# A minibinder for a universal stress protein

The target is a universal stress protein from Arcanobacterium, possibly just one domain of it.

Target sequence: MTVLIPVRASDLECEAINFGIEYVQTHNEQLRVFLDFASMPQDFANLAEYIQEQIGNLTQKLADAGVDFRVDPVLNGEDLVEKIAAVVDPHGTDTVIVTLKSKTSQVKVQLGSQIQRILLDVPCSVLVRRPSVPDLSAK

Starting binder: SSFEDYLLRRAASAKSPKNAKALRSAARRIRRLEERYARKKPKTAEQQRHYASQVARIFEELARKLEQ

Modelled complex:
């Protein structure tokens, strides 16, 4: 069983990745993170720096958590949903974890077209997390 | 790999034959890098950071060639 998580570059603290880390720590599973570079620099010098920073930060986060992981980059112009579907065993117990996006009100959420495609096109269980809210007790 | 495929897509839309050649050469460098890591036992954070730094180096050298 592998836990599969799409994560946007520069959003490495999303709810899905934090929950997925705790889940695989508890269940001794493997974590496979699809690092989505949808919004990336077009010039190669800035792109080089961005890739190294984002993969490095994610790798450090996962290593500090002590989980068994791999990172699969997905670059601009590639189809993230097809990449995820290609690695899922349709007869297995893989699980994709995703986070809904907040609307401007921060109370309402939206499903988004990418998550809709995951639900329809990826042949595995999908665990949908709501975005984290600020911890008001820490005030 | 995603990096090799990206470079090949950029090569296909390059404005000059010189740039297309540089992009395809960088894609082959990525392919060779990936073949080396596939043969090793890759799994540590240090190995994955090193892989990322090697990709970044290839892109930096490509950037310099494209400015010429």
């Amino acid at each position: 069983m592998t836990v599969l998580i799409p994560v946007r570059a520069s959003d490495l603290e999303c709810e899905a990745i934090n929950f997925g880390i705790e889940y695989v720590q508890t269940h001794n599973e493997q974590l496979r993170v699809f690092l989505d570079f949808a919004s990336m620099p077009q010039d190669f010098a800035n792109l080089a720096e961005y890739i190294q920073e984002q993969i490095g930060n994610l790798t450090q986060k996962l290593a500090d958590a002590g989980v068994d992981f791999r990172v699969d980059p997905v670059l601009n112009g590639e189809d993230l949903v097809e990449k995820i579907a290609a690695v899922v065993d349709p007869h297995g117990t893989d699980t994709v974890i995703v986070t809904l996006k907040s609307k401007t009100s921060q109370v309402k959420v939206q499903l988004g077209s990418q998550i809709q495609r995951i639900l329809l096109d990826v042949p595995c269980s999908v665990l949908v997390r709501r975005p984290s809210v600020p911890d008001l007790s820490a005030k | 790999s995603s990096f090799e495929d990206y470079l090949l897509r950029r090569a296909a839309s390059a404005k000059s034959p010189k740039n297309a050649k540089a992009l395809r050469s960088a894609a082959r460098r990525i392919r060779r890098l990936e073949e080396r890591y596939a043969r090793k036992k890759p799994k540590t954070a240090e190995q994955q950071r090193h892989y990322a730094s090697q990709v970044a180096r290839i892109f930096e050298e490509l950037a310099r060639k494209l400015e010429q």

All structures and outcomes here are computed predictions, and none has been measured.

## S2T

The binder's Ser2, in helix 1, hydrogen-bonds to the target's Glu78 and Pro73 backbone. What does an extra methyl group do here?

The modelled interaction gets much weaker. Thr2 keeps those bonds and adds packing against target residues 73–75 and Glu78, while the binder's Phe59 loses the target's Phe44. The site may be too tight for a branched side chain, though the contacts don't establish that.

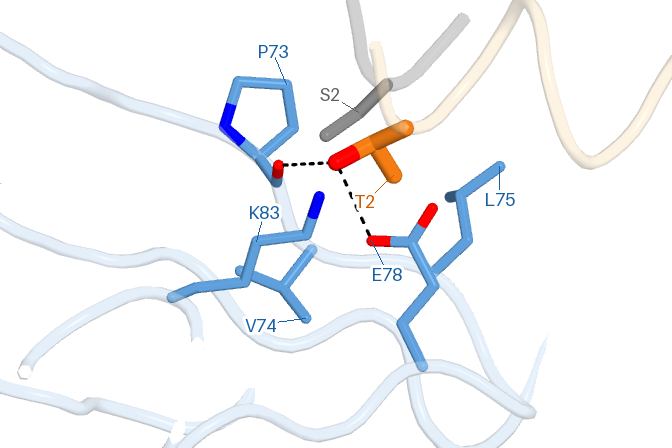
S2T beside the target's Pro73, Leu75 and Glu78, with the old side chain gray, the new one orange and target residues blue. Here and below, any dashes link polar atoms that lie close in one sampled model; the text goes by what most predictions agree on, which may be fewer bonds.

## K43P

The binder's Lys43 sits in a loop, without lasting target contact. Can changing it to proline matter?

It can: the modelled interaction gets stronger, and this mutant becomes the running best. Pro43 only grazes the target's Phe69 and Arg70, but the binder's Ala45 now meets Phe69, and its Gln48 bonds to the backbone of Phe69 and Val71. The binder's Arg49 loses a hydrogen bond to Gln60. Proline probably stiffens the loop, positioning helix 3 against the target's strand.

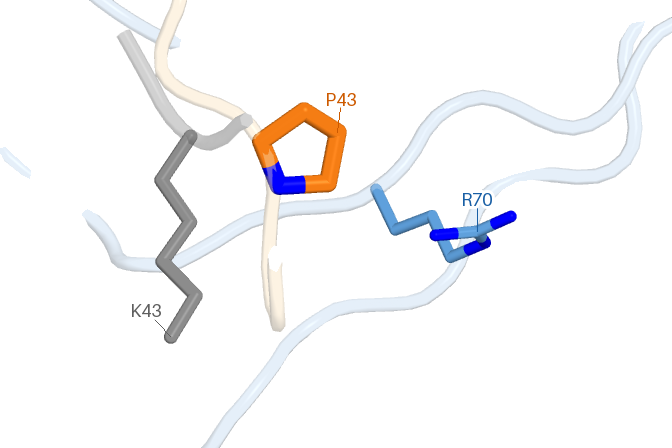
K43P beside the target's Arg70.

## S2M + P43W + L62W

The binder's Ser2 bonds to the target's Pro73 and Glu78, Pro43 skims Phe69 and Arg70, and Leu62 rests on Phe44. How do larger side chains fare?

The modelled interaction weakens sharply, and the mutant has no reliable placement. Crowding or a looser loop could be responsible, but the swaps cannot be separated.

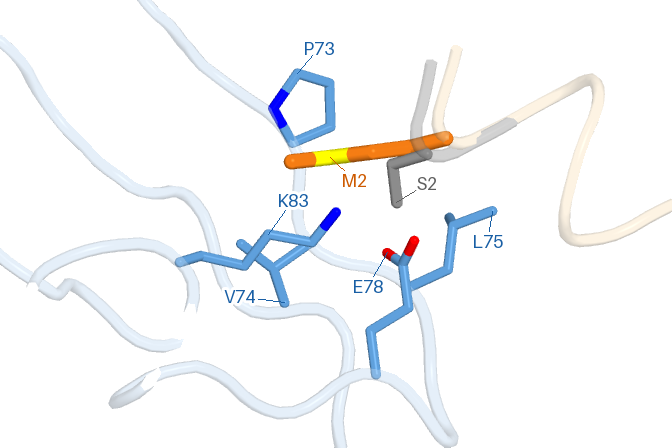
S2M with the target's Pro73, Leu75 and Glu78.

## F3W + A63K + L66H

The binder's Phe3 lies against the target's Ile51, Pro73 and Leu75. In helix 3, its Ala63 and Leu66 touch Phe44, and Ala63 also meets the target's Ala45. What follows from changing them together?

A much weaker modelled interaction follows. Trp3 additionally reaches the target's Phe37 and Ile55, and His66 stays on Phe44, but the binder's Lys63, Tyr6 and Leu7 all lose that ring. Disturbed packing around Phe44 plausibly outweighs the gains.

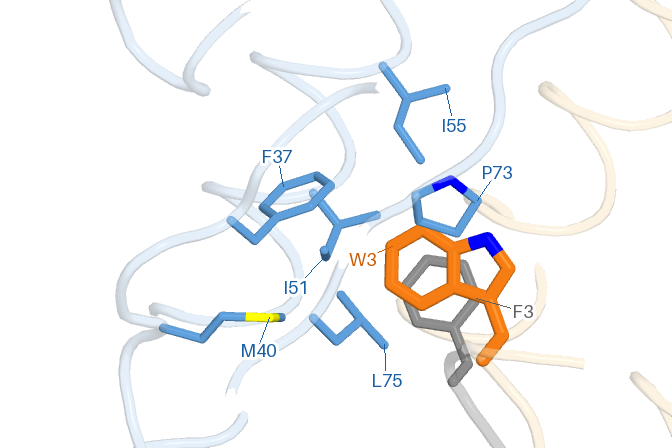
F3W among the target's Phe37, Ile51, Ile55, Pro73 and Leu75.

## L23M + Y51F + S53A

The binder's Leu23, in helix 2, touches the target's Phe44. Its Tyr51 has no regular partner, and Ser53 brushes Gln52. Do these conservative swaps register?

The modelled interaction is essentially unchanged. Each new residue behaves like its predecessor, and the hydroxyls removed had no steady bonds to the target. Some packing by the binder's Tyr6, Arg49 and Phe59 disappears without evident cost. The running best stays.

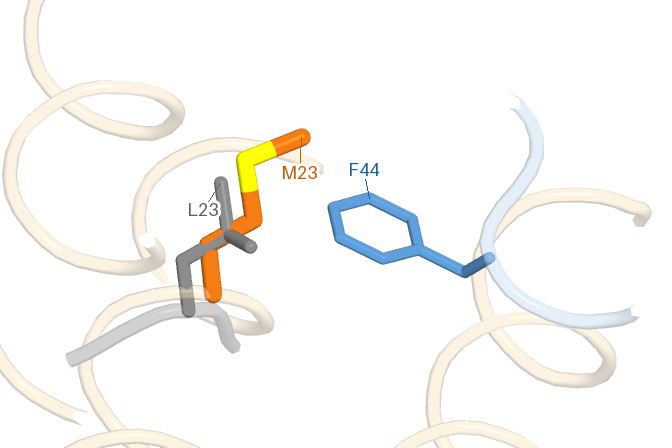
L23M beside the target's Phe44.

## S2M + A45K + A56L

The binder's Ser2 bonds to the target's Pro73 and Glu78, Ala45 touches Phe69, and Ala56 faces Ala48 and Gln52. What happens when these small residues grow?

The modelled interaction becomes far weaker, with no dependable binding arrangement. Small residues may let the surfaces approach closely, although no swap can be singled out.

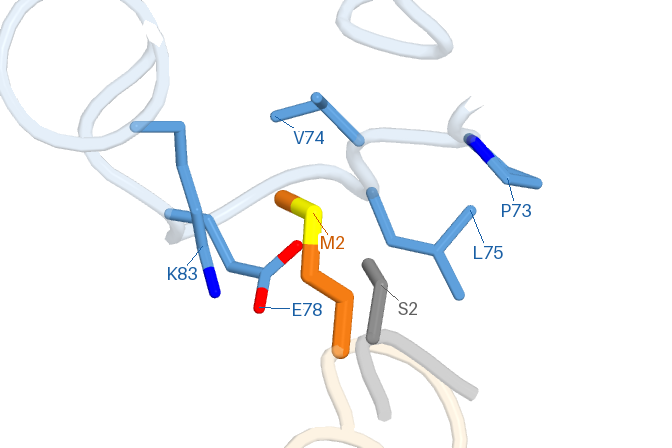
S2M laid onto the earlier design's pose, near the target's Pro73, Leu75 and Glu78.

## A52N

The binder's Ala52, in helix 3, sits against the target's Ile55. What does a polar amide do there?

It leaves the modelled interaction about level. Asn52 touches the target's Ile51 and hydrogen-bonds to Thr59. Elsewhere, the binder's Ser2 and Tyr6 gain hydrogen bonds while Arg10 and Gln48 lose some, so the changes may cancel. The swap is not kept.

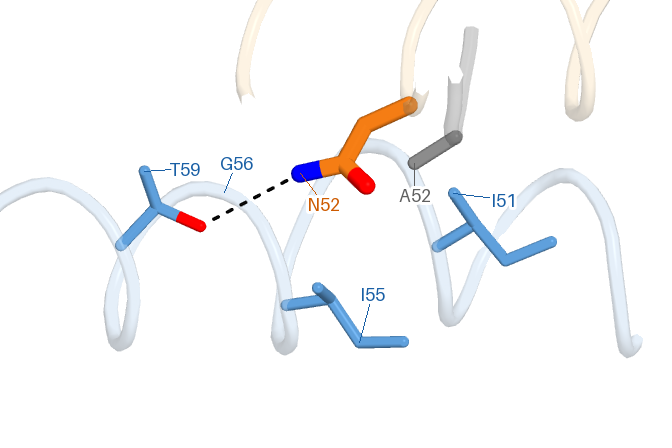
A52N near the target's Ile51, Ile55 and Thr59.

## F3Y + L23F + F59R

The binder's Phe3 contacts the target's Ile51, Pro73 and Leu75, and Leu23 contacts Phe44. Its Phe59 lies across Phe44, Leu47, Ala48 and Ile51. How does this patch respond?

The modelled interaction gets much weaker, and no convincing complex emerges. Burying arginine's charge among nonpolar residues is a likely cause, but the other swaps may contribute.

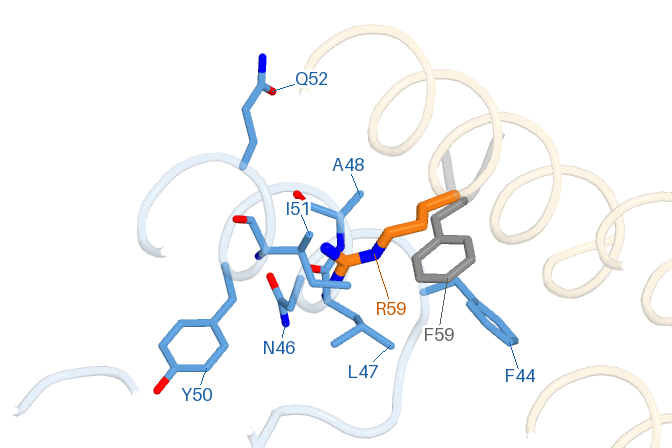
F59R laid onto the earlier design's pose, among the target's Phe44, Leu47, Ala48 and Ile51.

## R9T + E60V + L66A

The binder's Arg9 bonds to the target's Asn76 backbone and rests on Gly77. Its Glu60 grazes Ala48, and Leu66 touches Phe44. What do shorter side chains bring?

They weaken the modelled interaction greatly. Val60 still grazes Ala48, but Thr9 and Ala66 lose steady contact, presumably for lack of reach. New bonds from the binder's Tyr37 to the target's Arg70 and Val71 do not compensate.

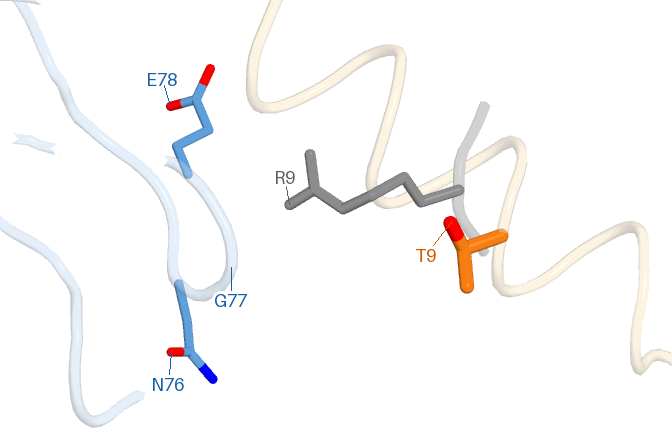
R9T beside the target's Asn76, Gly77 and Glu78.

## L23M

The binder's Leu23 leans on the target's Phe44. What does methionine do on its own?

The modelled interaction holds steady, and the running best remains. Met23 keeps the contact, while the binder's Val55 picks up Ile51 and its Tyr6 loses Phe44. A flexible nonpolar chain apparently serves as well as leucine.

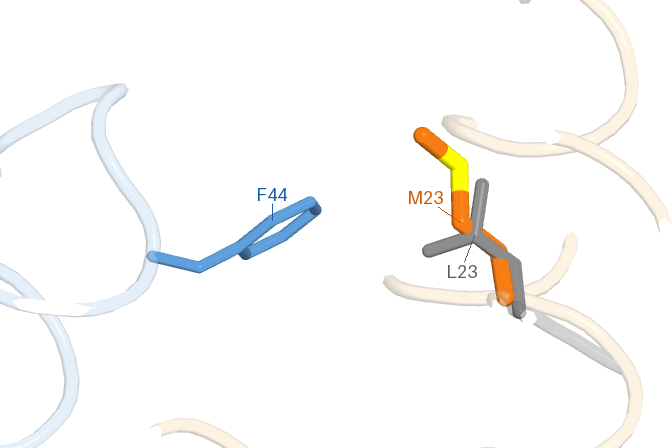
L23M next to the target's Phe44.

## R10T + K40D + A56D

The binder's Arg10 bonds to the target's Gln42 backbone and lies against Phe44. Its Lys40 skims Arg70, and Ala56 meets Ala48 and Gln52. What if the binder becomes more negative here?

The modelled interaction is far weaker, and the binder's position becomes uncertain. Losing arginine's reach could hurt, as could placing aspartate against an acidic target helix.

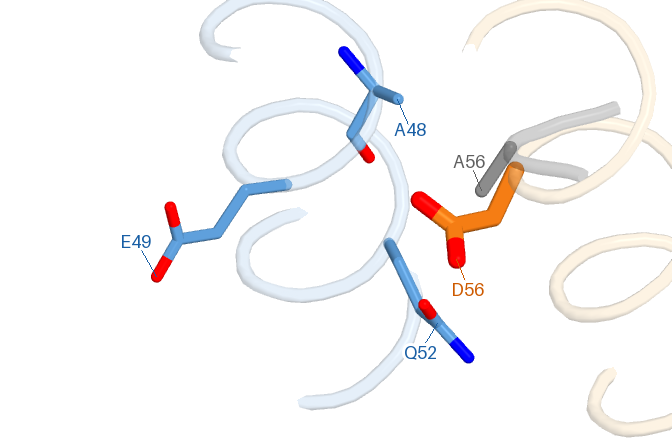
A56D laid onto the earlier design's pose, near the target's Ala48, Glu49 and Gln52.

## L23I

Does the shape of the binder's Leu23 matter to its contact with the target's Phe44?

With isoleucine, the modelled interaction hardly moves, and the swap is left behind. Ile23 still touches Phe44, though the binder's Tyr6 again loses it. Medium nonpolar side chains seem interchangeable here.

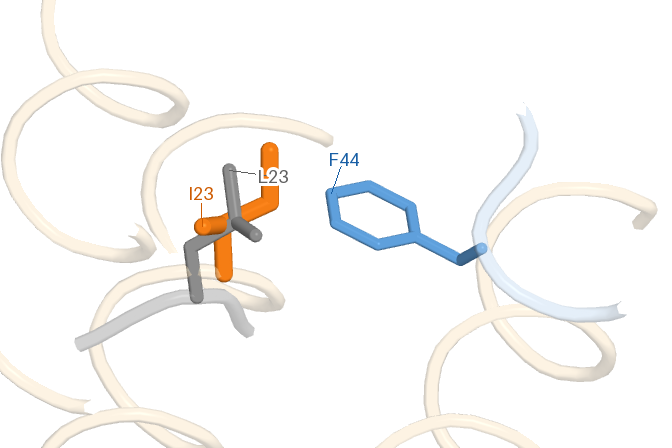
L23I beside the target's Phe44.

## Y6M + R10W + A45S

The binder's Tyr6 nestles among the target's Met40, Phe44, Leu47 and Leu75. Its Arg10 engages Gln42 and Phe44, and Ala45 touches Phe69. What comes of moving the aromatic ring a turn along helix 1 and adding a serine?

A much weaker modelled interaction results, without a trustworthy pose. Methionine may not fill tyrosine's space, and tryptophan may not reproduce arginine's backbone bond, but neither is tested alone.

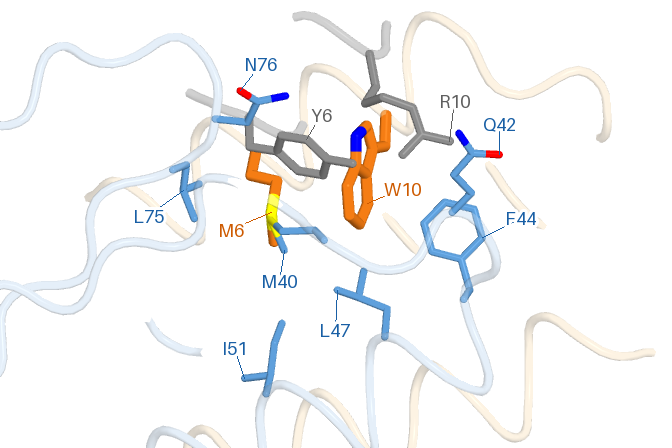
Y6M and R10W around the target's Met40, Gln42, Phe44, Leu47 and Leu75.

## P42H + A52G + V55A

The binder's loop residue Pro42 lightly touches the target's Gln30 and Phe69. In helix 3, its Ala52 meets Ile55, while Val55 has no consistent partner. How does a polar ring fare alongside smaller helix residues?

The modelled interaction gets stronger, and all these swaps join K43P in the running best. His42 hydrogen-bonds to the target's Gln30 and Asp68, Gly52 makes only glancing contact, and Ala55 has no steady partner. The binder's Tyr37 engages Arg70 and Val71, while its Tyr6 and Ala45 lose some packing. The new bonds may help, as may a closer fit of the trimmed helix, so the credit belongs to the set.

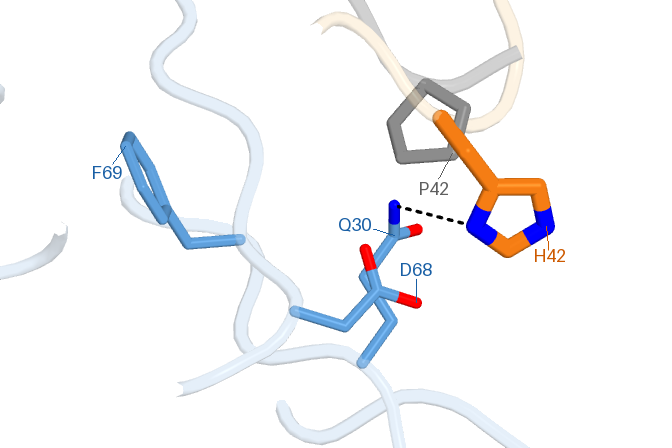
P42H with the target's Gln30, Asp68 and Phe69.

## S2P

The binder's Ser2 now bonds to the target's Glu78 and Leu75 backbone. What does proline do at the start of this helix?

The modelled interaction gets far weaker. Pro2 rests on the target's Val74 and Leu75 but has neither a hydroxyl nor a backbone NH to donate hydrogen bonds. Since threonine keeps its bonds and also fares badly, this site probably needs both small size and polarity.

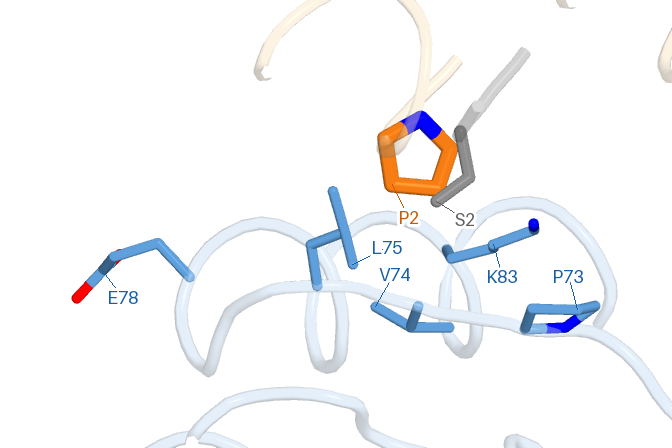
S2P near the target's Val74, Leu75 and Glu78.

## H42R

The binder's His42 bonds to the target's Gln30 and Asp68. How does a full positive charge compare?

The modelled interaction weakens. Arg42 forms a salt bridge with Asp68, but it and the backbone of the binder's Lys41 both lose Gln30. Compact histidine seems better suited to linking these neighbors.

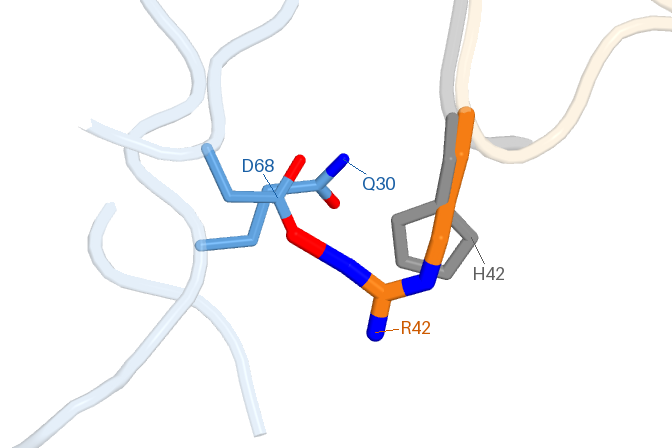
H42R beside the target's Gln30 and Asp68.

## Q48E + R49F + A63S

The binder's Gln48 bonds to the target's Phe69 and Val71 backbone. Its Arg49 touches Thr59 and bonds to Gln60, and Ala63 meets the target's Phe44 and Ala45. What happens when each changes chemical character?

The modelled interaction ends up much weaker. Glu48 and Phe49 pack more widely and Ser63 keeps its neighbors, but the bonds to Phe69 and Gln60 vanish, as does the binder's Ser2 bond to Leu75. Glutamate cannot donate to a backbone carbonyl as glutamine can, which may be part of the cause.

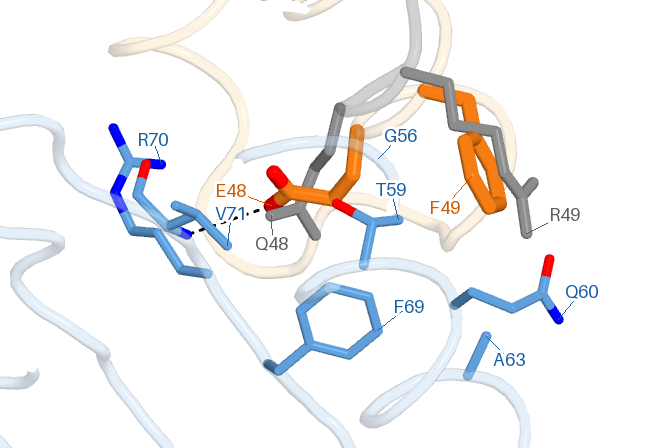
Q48E and R49F among the target's Thr59, Gln60, Phe69, Arg70 and Val71.

## F3L

The binder's Phe3 spans the target's Ile51, Pro73 and Leu75. How does leucine compare?

The modelled interaction becomes much weaker. Leu3 keeps only Leu75, although the binder's Tyr6 regains Phe44. Leucine appears too small to fill this pocket. Tryptophan and tyrosine, tried only in combinations, also appear in much weaker predictions, suggesting that phenylalanine's particular fit matters.

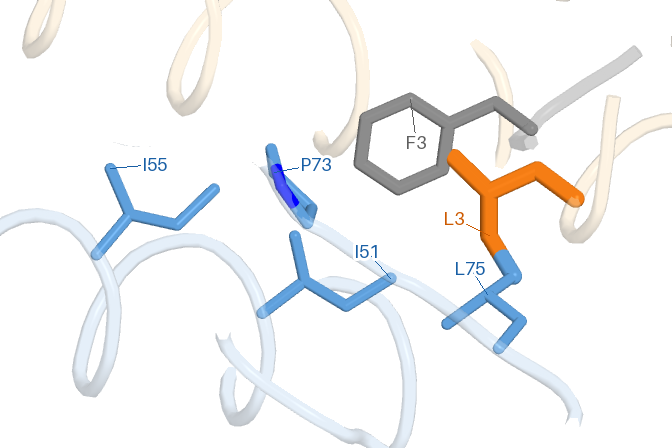
F3L among the target's Ile51, Ile55, Pro73 and Leu75.

## What the target wants

The best design carries P42H + K43P + A52G + V55A. Its modelled interaction is stronger than the starting binder's, and its interface is predicted with confidence.

Final binder: SSFEDYLLRRAASAKSPKNAKALRSAARRIRRLEERYARKKHPTAEQQRHYGSQAARIFEELARKLEQ

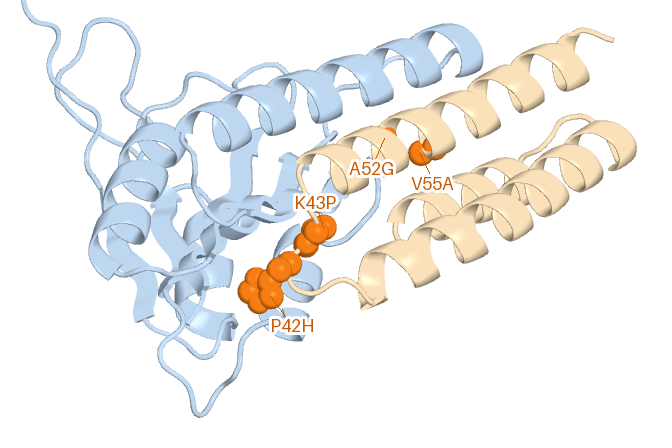
The final complex, with the target pale blue, the binder pale orange and side chains that differ from the start as orange spheres.

The predictions favor nonpolar cover for the target's Phe44, supplied by the binder's Leu7, Leu23, Phe59, Leu62, Ala63 and Leu66. Position 23 accepts methionine or isoleucine. Alongside, the binder's Phe3 and Tyr6 fill the surface around the target's Leu75, and the case for phenylalanine at position 3 is especially direct.

Around this core, the predictions favor well-placed hydrogen bonds. The binder's Ser2 meets the target's 73–78 stretch, and its long Arg9 and Arg10 reach target backbone. Pro43 appears to set up the binder's loop, with His42 facing the target's Gln30 and Asp68, and Tyr37 and Gln48 holding the strand at residues 69–71.

They disfavor threonine or proline at binder position 2, leucine at 3 and arginine at 42. On the less certain evidence of combined swaps, they also disfavor charge in the nonpolar patch, bulk or charge at 56, shorter side chains at 9, 10 and 66, and glutamate at 48. Extra contacts alone do not ensure a stronger modelled interaction.